# Side-chain replacements in a nanobody designed against ribosomal protein uS19

The target is small ribosomal subunit protein uS19: MARSLKKGPFVDGHLMTKIEKLNETDKKQVVKTWSRRSTIFPQFIGHTIAVYDGRKHVPVFISEDMVGHKLGEFAPTRTYKGHASDDKKTRR

The starting nanobody, numbered sequentially along its chain, is: QLQLVETGGGLVKPGGSLRLSCVVSGFNFSKSIMAWVRQAPGKELEWVSTIFVSVGVTYYEDSVRGRFTISTDNAKNTLYLQMSSLKPEDTAVYYCARYGFSREREEFVYDPWGQGTQVTVSS

The two are predicted to dock like this:
């Protein structure tokens, strides 16, 4: 059942907790996340968040103009098992 | 001494317009995330719109998109909801709320809330 009270833009709670703790202590640490669906909140500005792209965590530096976008927009997924160019087979 | 005070509600005919206001004090409005939430008679609370005040990014529930506009006047610590093309199903008490992160719950919650302002859309 969809609830009548949606909370607005989504963010993973564990990610936000980590970010807020870092803001309190003025520490610089890269924060890993699998939450590609998370919205970039103003609290994220100035942090580097390593976002999972399906294979590895890609570091993404957060600037003000990124607020409101999803983290996954800055760590695009790639289909590595797609059809590769045959040119790559001849270039060894 | 956190305060959110909504005004601007009233009775309006279908197709009409209203502007709701919410005056905020007791926290840093320009850095906040603010929302409008409504409750129709006999229904659960329903999210209407959110604004990231610091950057002006806005979000809307699908049924109000294109009809409602959330905005702010940061100099006056005031949140607005401009409602147009009003329908009977928009009849509700409208609340202004801060959308804030609860470290204990590890989630965003609406806290604090205003007292609400009644909007009635009826012919």
């Amino acid at each position: 059942m969809a609830r009548s009270l949606k909370k607005g833009p989504f963010v993973d709670g564990h990610l936000m907790t980590k970010i807020e703790k870092l803001n309190e202590t003025d520490k610089k640490q890269v924060v890993k996340t699998w939450s590609r669906r998370s919205t970039i909140f103003p609290q994220f500005i100035g942090h580097t968040i390593a976002v999972y792209d399906g294979r590895k965590h890609v570091p993404v530096f957060i600037s003000e103009d990124m607020v409101g976008h999803k983290l996954g927009e800055f760590a695009p997924t790639r289909t590595y098992k797609g059809h590769a160019s045959d040119d790559k087979k001849t270039r060894r | 001494q956190l305060q959110l005070v909504e005004t601007g509600g009233g009775l309006v005919k279908p197709g009409g317009s209203l502007r709701l206001s919410c005056v905020v004090s007791g926290f840093n409005f320009s850095k906040s995330i603010m929302a409008w939430v409504r409750q129709a008679p006999g229904k659960e609370l329903e999210w209407v719109s959110t604004i990231f005040v610091s950057v002006g990014v806005t979000y809307y529930e699908d049924s109000v998109r294109g009809r409602f506009t959330i905005s702010t006047d940061n100099a006056k610590n005031t949140l607005y909801l401009q409602m147009s093309s009003l329908k009977p199903e928009d009849t509700a008490v409208y609340y202004c709320a801060r959308y804030g992160f609860s470290r204990e719950r590890e989630e965003f919650v609406y806290d604090p809330w205003g007292q609400g302002t009644q909007v009635t859309v009826s012919s």

All structures and binding outcomes here are computed predictions, not measurements.

## 1. Serine in place of Val57

Serine in place of the binder's Val57 is predicted to weaken binding greatly. This CDR2 valine only grazes target Val67 and Gly68, yet with serine no reliable complex is modelled. Its branched, nonpolar side chain may matter more than these marginal contacts suggest.

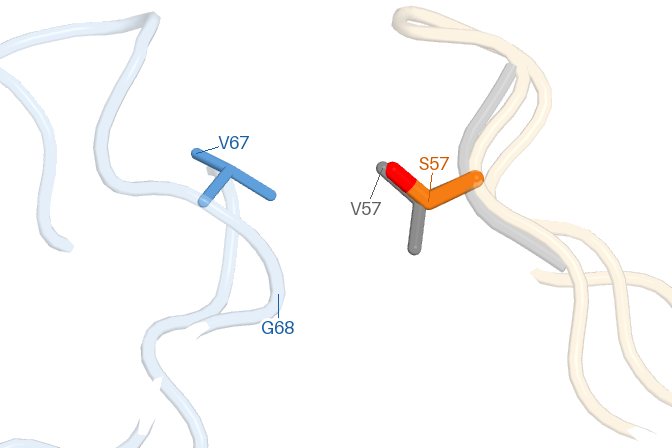
Serine (orange) in place of Val57 (gray), overlaid on the earlier pose, with target Val67 and Gly68 (blue). Each close-up shows one of several predicted models, with close polar atoms joined by dashes; the discussion ignores those that don't recur across predictions.

## 2. Leucine in place of Phe52

For leucine in place of Phe52 in CDR2, the model expects binding to fall. The phenylalanine lies against target Pro9, Thr39, Phe41, Pro42 and Val67, whereas leucine retains only Phe41. The smaller side chain probably cannot span this largely nonpolar patch.

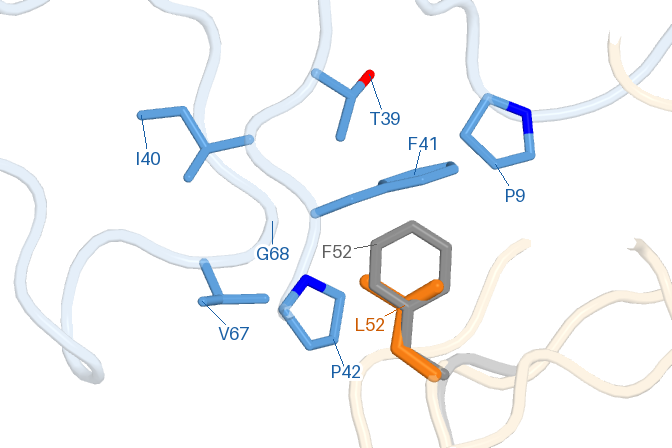
Leucine in place of Phe52, with target Pro9, Thr39, Phe41, Pro42 and Val67.

## 3. Histidine in place of Glu106

This variant has histidine in place of Glu106 in CDR3 and is predicted to bind more weakly than the starting design. The glutamate touches target Gly13 and hydrogen-bonds to His14 and Thr17. Histidine makes no lasting contact, and packing gained elsewhere apparently does not compensate.

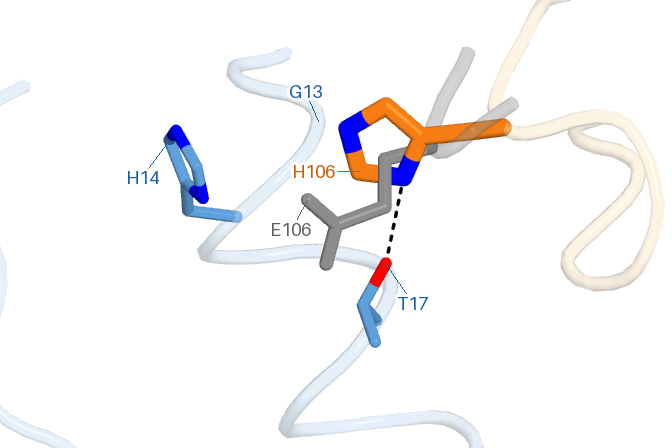
Histidine in place of Glu106, with target Gly13, His14 and Thr17.

## 4. Threonine in place of Val55

The predicted effect of threonine in place of Val55 in CDR2 is to strengthen binding. Valine rests against target Glu64 and Val67, while threonine meets Asp65 and Val67 and hydrogen-bonds to the Val67 backbone. Binder Val57 also settles against target Gly68 and His69, although some packing is lost elsewhere. Adding a hydroxyl while keeping the branched shape plausibly explains the gain. Thr55 is carried forward.

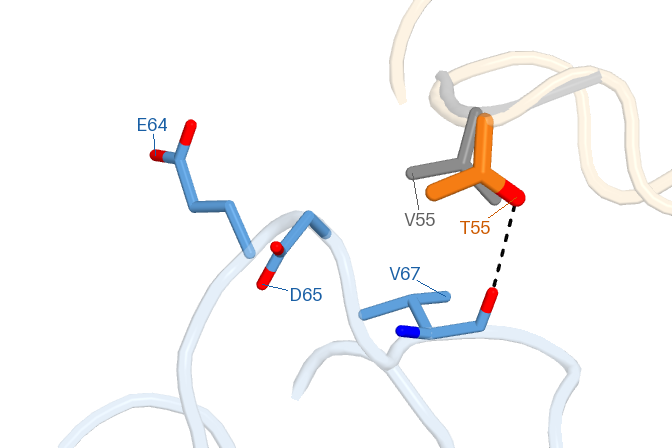
Threonine in place of Val55, with the earlier binder overlaid on the new pose beside target Glu64, Asp65 and Val67.

## 5. Alanine in place of Tyr99

For alanine in place of Tyr99 in CDR3, the model expects binding to hold. Alanine gives up the tyrosine's packing against target Pro9 and Phe41 and its hydrogen bond to the Pro9 backbone. New contacts, including binder Glu107 against target Leu5 and Lys6, may offset the loss. Tyr99 is retained.

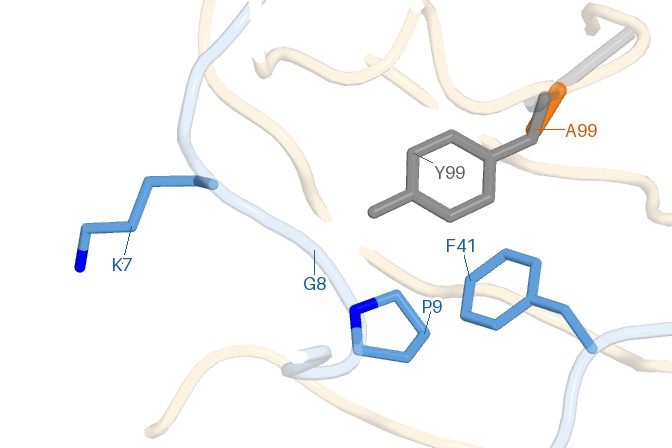
Alanine in place of Tyr99, with target Lys7, Gly8, Pro9 and Phe41.

## 6. Histidine in place of Phe101

With histidine in place of Phe101 in CDR3, the nanobody is predicted to bind about as strongly as the best design so far. Histidine keeps the contact with target Met16 and adds packing and a hydrogen bond with Glu20. The cost of removing water from these polar groups may cancel the benefit, and the replacement is not kept.

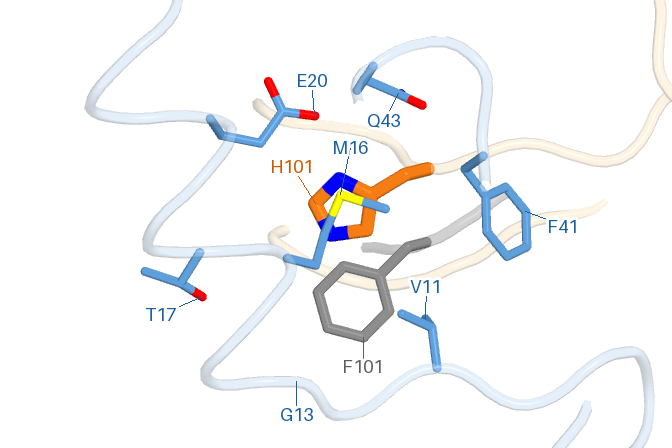
Histidine in place of Phe101, with target Met16, Glu20 and their neighbours.

## 7. Asparagine in place of Val57

Asparagine in place of the binder's Val57 weakens predicted binding sharply. The valine now sits against target Gly68 and His69, whereas the variant cannot be placed on the target with confidence. Together with the serine result, this suggests that polar side chains suit the position poorly.

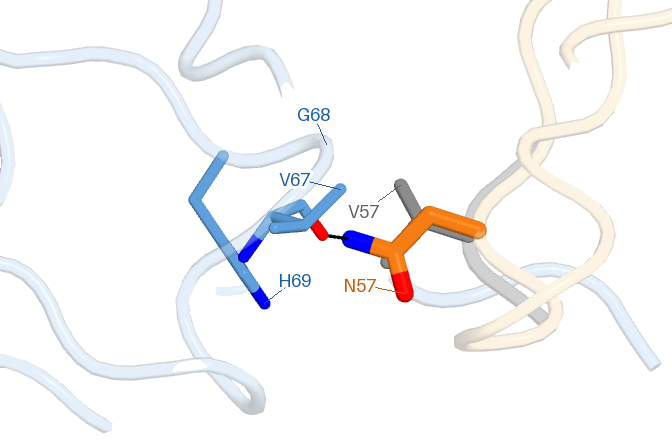
Asparagine in place of Val57, with target Val67, Gly68 and His69.

## 8. Isoleucine in place of Arg105

For isoleucine in place of Arg105 in CDR3, binding is expected to stay about level. The arginine only brushes target Ala2, Arg3 and Ser4, and isoleucine finds no steady partner, so there seems little to lose or gain. Arg105 stays.

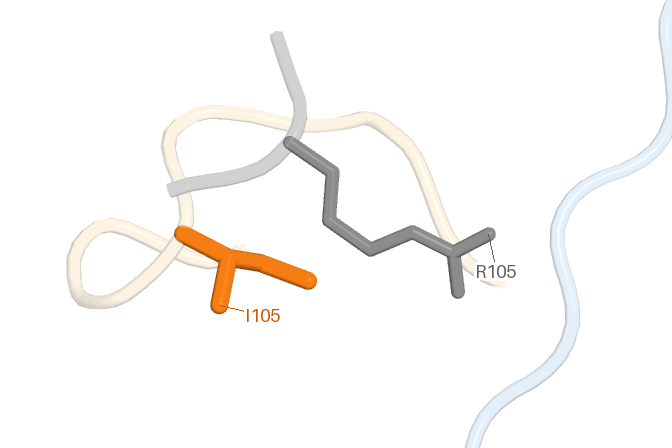
Isoleucine in place of Arg105, with the earlier binder overlaid on the new pose and no target residue near enough to draw.

## 9. Tryptophan in place of Phe101

This variant carries tryptophan in place of the binder's Phe101 and is predicted to bind more strongly than the best design so far. Phenylalanine packs against target Met16, and tryptophan extends along that helix to Glu20. Histidine also reaches Glu20 without benefit, so the gain probably comes from the broader, mostly nonpolar indole surface. Trp101 is carried forward with Thr55.

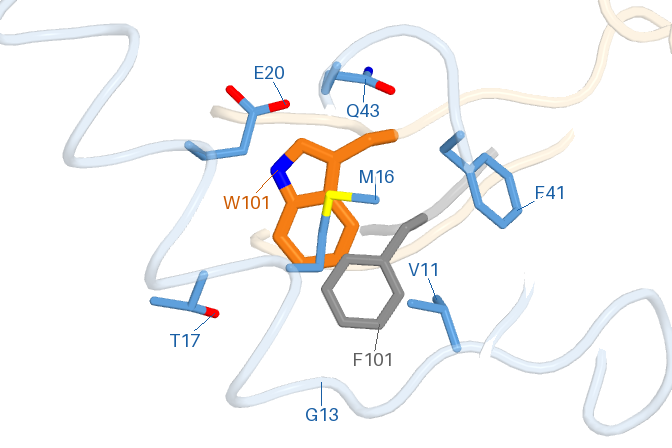
Tryptophan in place of Phe101, with target Met16, Glu20 and their neighbours.

## 10. Valine in place of Thr55

The predicted effect of restoring valine in place of the binder's Thr55 is to weaken binding greatly. The hydrogen bond to the backbone of target Val67 disappears, and packing shifts from Asp65 back to Glu64. Binder Lys31 also loses its salt bridge to target Glu64, and binder Val57 leaves target His69. The hydroxyl may therefore help to position neighbouring contacts.

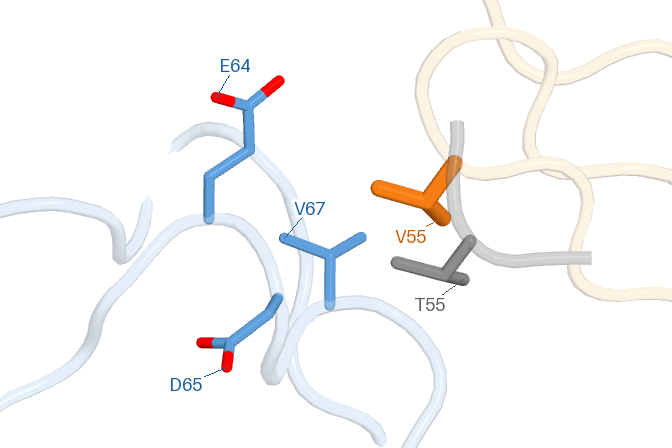
Valine in place of Thr55, with target Glu64, Asp65 and Val67.

## 11. Tyrosine in place of Ile33

For tyrosine in place of Ile33 in CDR1, the model expects binding to fall steeply. Isoleucine fits against target Phe41 and Pro42, but tyrosine yields no dependable binding arrangement. Its larger ring may be too bulky for the space.

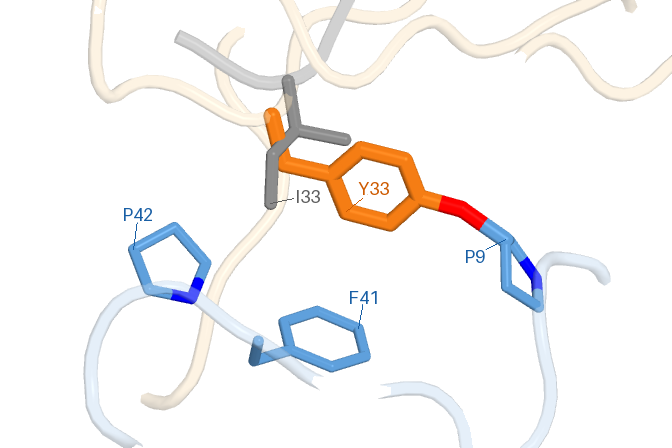
Tyrosine in place of Ile33, with target Pro9, Phe41 and Pro42.

## 12. Serine in place of Thr55

With serine in place of its Thr55, the nanobody is predicted to bind far more weakly than the best design so far. Serine preserves the packing and backbone hydrogen bond at target Val67 but loses Asp65, and binder Tyr59 comes away from target Pro9. Since valine also falls short, the position appears to need both the hydroxyl and the methyl group of threonine.

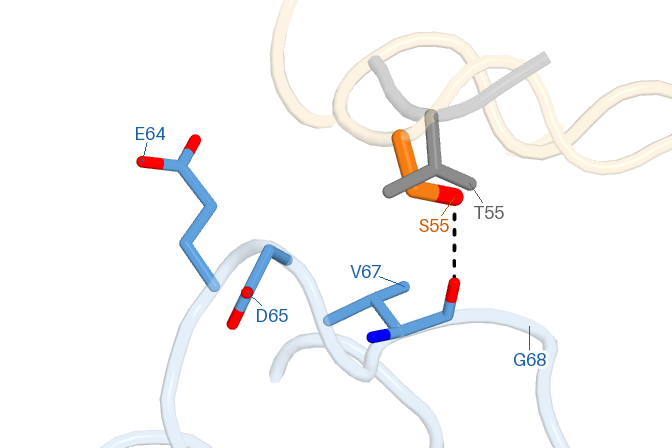
Serine in place of Thr55, with target Glu64, Asp65, Val67 and Gly68.

## 13. Glutamine in place of Phe52

Glutamine in place of the binder's Phe52 is predicted to weaken binding severely. The ring covers target Pro9, Thr39, Phe41, Val67 and Gly68, and with glutamine the model finds no convincing complex. As with leucine, loss of the broad aromatic face is the likely cause.

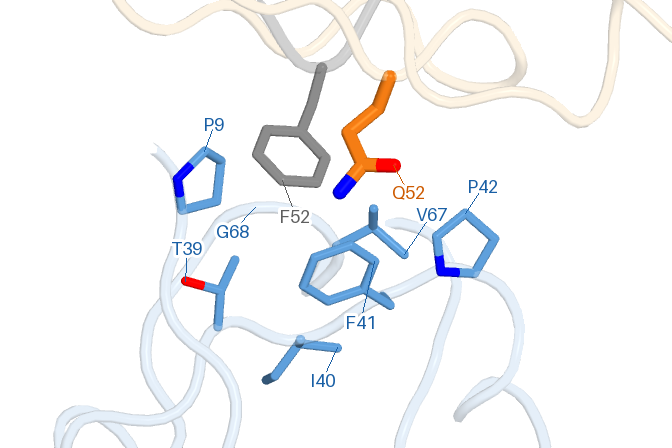
Glutamine in place of Phe52, with target Pro9, Thr39, Phe41, Val67 and Gly68.

## 14. Leucine in place of Glu107

For leucine in place of Glu107 in CDR3, the model expects binding to hold. Glutamate scarcely reaches target Ser4, and leucine forms no stable contact. Binder Trp113 loses a hydrogen bond to the backbone of target Met1 at no evident cost. Glu107 is retained.

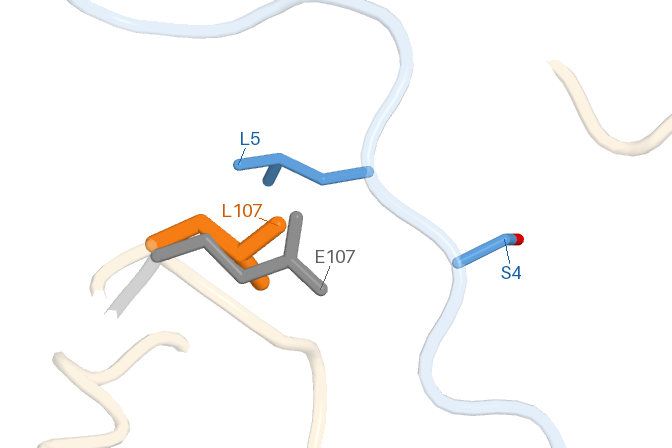
Leucine in place of Glu107, with target Ser4 and Leu5.

## 15. Isoleucine in place of Tyr59

This variant has isoleucine in place of Tyr59 in CDR2 and is predicted to bind more weakly than the best design so far. Both side chains touch target Pro9, but only tyrosine reaches Lys70 and hydrogen-bonds to the Gly68 backbone. Its length and terminal hydroxyl probably account for the difference.

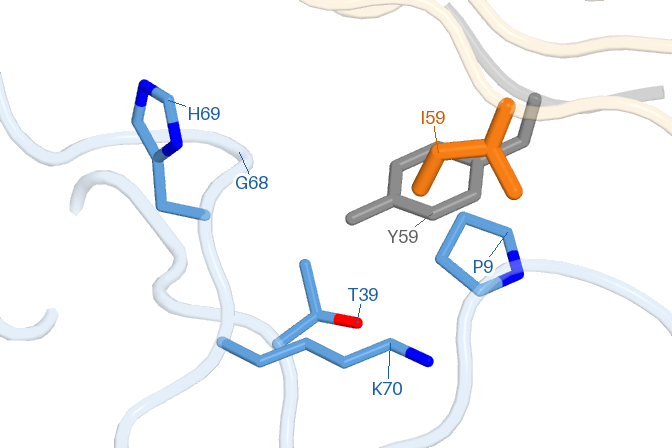
Isoleucine in place of Tyr59, with target Pro9, Gly68 and Lys70.

## 16. Arginine in place of Glu107

Arginine in place of the binder's Glu107 leaves predicted binding about as it is. The glancing contact with target Ser4 gives way to no persistent contact. Tolerance of both leucine and a reversed charge suggests that this side chain contributes little. Glu107 again stays.

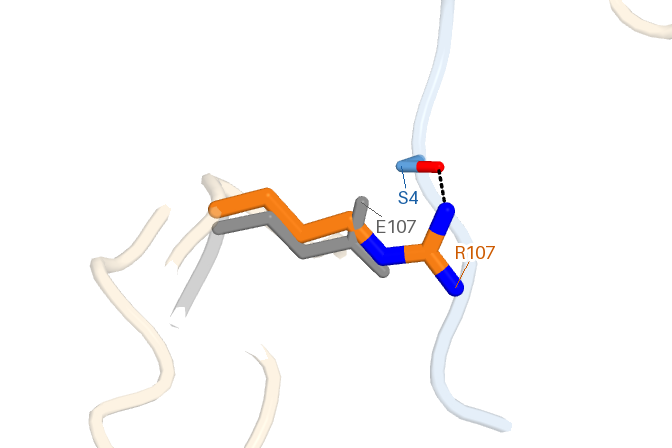
Arginine in place of Glu107, with target Ser4.

## 17. Valine in place of Phe108

For valine in place of Phe108 in CDR3, the model expects binding to rise. Phenylalanine contacts target Val11, Met16 and Phe41, while valine keeps only Phe41, so its own contacts do not explain the gain. Binder Trp101 newly meets target Gly13, hinting that a smaller neighbour lets the indole settle against the helix. Val108 is carried forward.

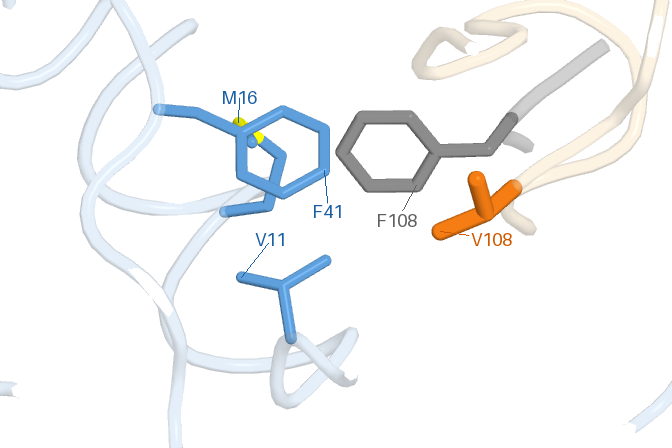
Valine in place of Phe108, with target Val11, Met16 and Phe41.

## 18. Aspartate in place of Tyr110

With aspartate in place of Tyr110 in CDR3, the nanobody is predicted to bind far more weakly than the best design so far. Tyrosine lies against target Leu5, hydrogen-bonds to the Lys7 backbone and pairs backbone to backbone with Arg3. Aspartate retains only Leu5, and binder Tyr99 loses its hydrogen bond to target Pro9. Tyr110 thus appears to anchor the target's N-terminal segment.

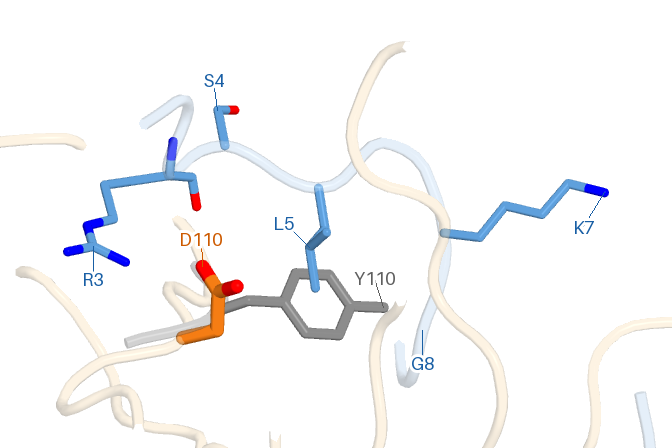
Aspartate in place of Tyr110, with target Arg3, Leu5 and Lys7.

## 19. Valine in place of Gly100

Valine in place of Gly100 in CDR3 is predicted to leave binding essentially unchanged. Glycine only skims target Phe41, and the added side chain gains no consistent contact. Binder Val37 and Arg105 lose their contacts with target Leu5 and Ala2, respectively. Gly100 is retained.

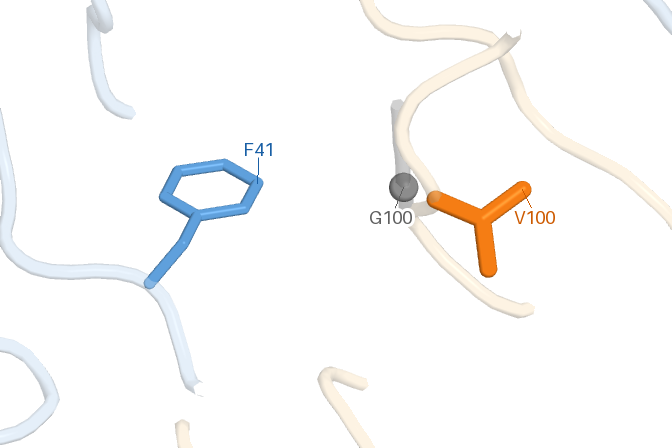
Valine in place of Gly100, with target Phe41.

## The resulting design and what the predictions favor

The best design overall combines Thr55, Trp101 and Val108. Its interface is modelled with confidence, and it is predicted to bind far more strongly than the starting nanobody.

Its sequence is: QLQLVETGGGLVKPGGSLRLSCVVSGFNFSKSIMAWVRQAPGKELEWVSTIFVSTGVTYYEDSVRGRFTISTDNAKNTLYLQMSSLKPEDTAVYYCARYGWSREREEVVYDPWGQGTQVTVSS

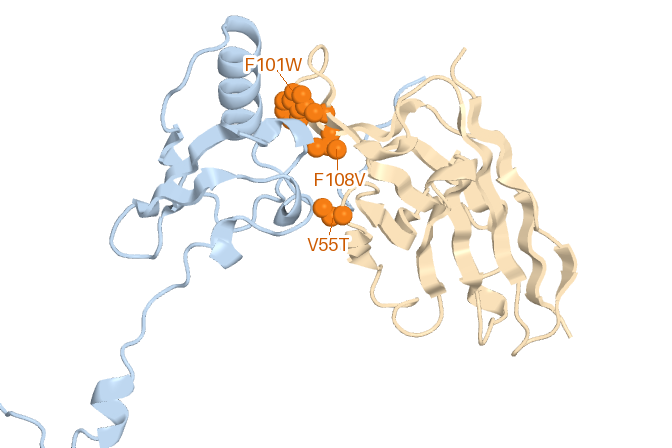
The whole final complex, with the target pale blue, the binder pale orange and the side chains that differ from the start as orange spheres.

The predictions favor nonpolar cover for the target surface around Pro9 and Phe41, supplied by an aromatic ring at binder position 52 and a compact isoleucine at 33. Along target Asp65 to Lys70, they favor close packing combined with hydrogen bonds to the backbone, using threonine at binder position 55, nonpolar valine at 57 and tyrosine at 59. The target helix around Met16 is best matched by a large aromatic at binder position 101, a small neighbour at 108 and a hydrogen-bonding glutamate at 106. Binder Tyr110 holds the target's N-terminal segment.

The predictions disfavor polar side chains at binder position 57, tyrosine's bulk at 33, loss of the rings at 52, 59 or 110, and removal of either the hydroxyl or the methyl at 55. Positions 99, 100, 105 and 107 tolerate the replacements tried, without a predicted gain.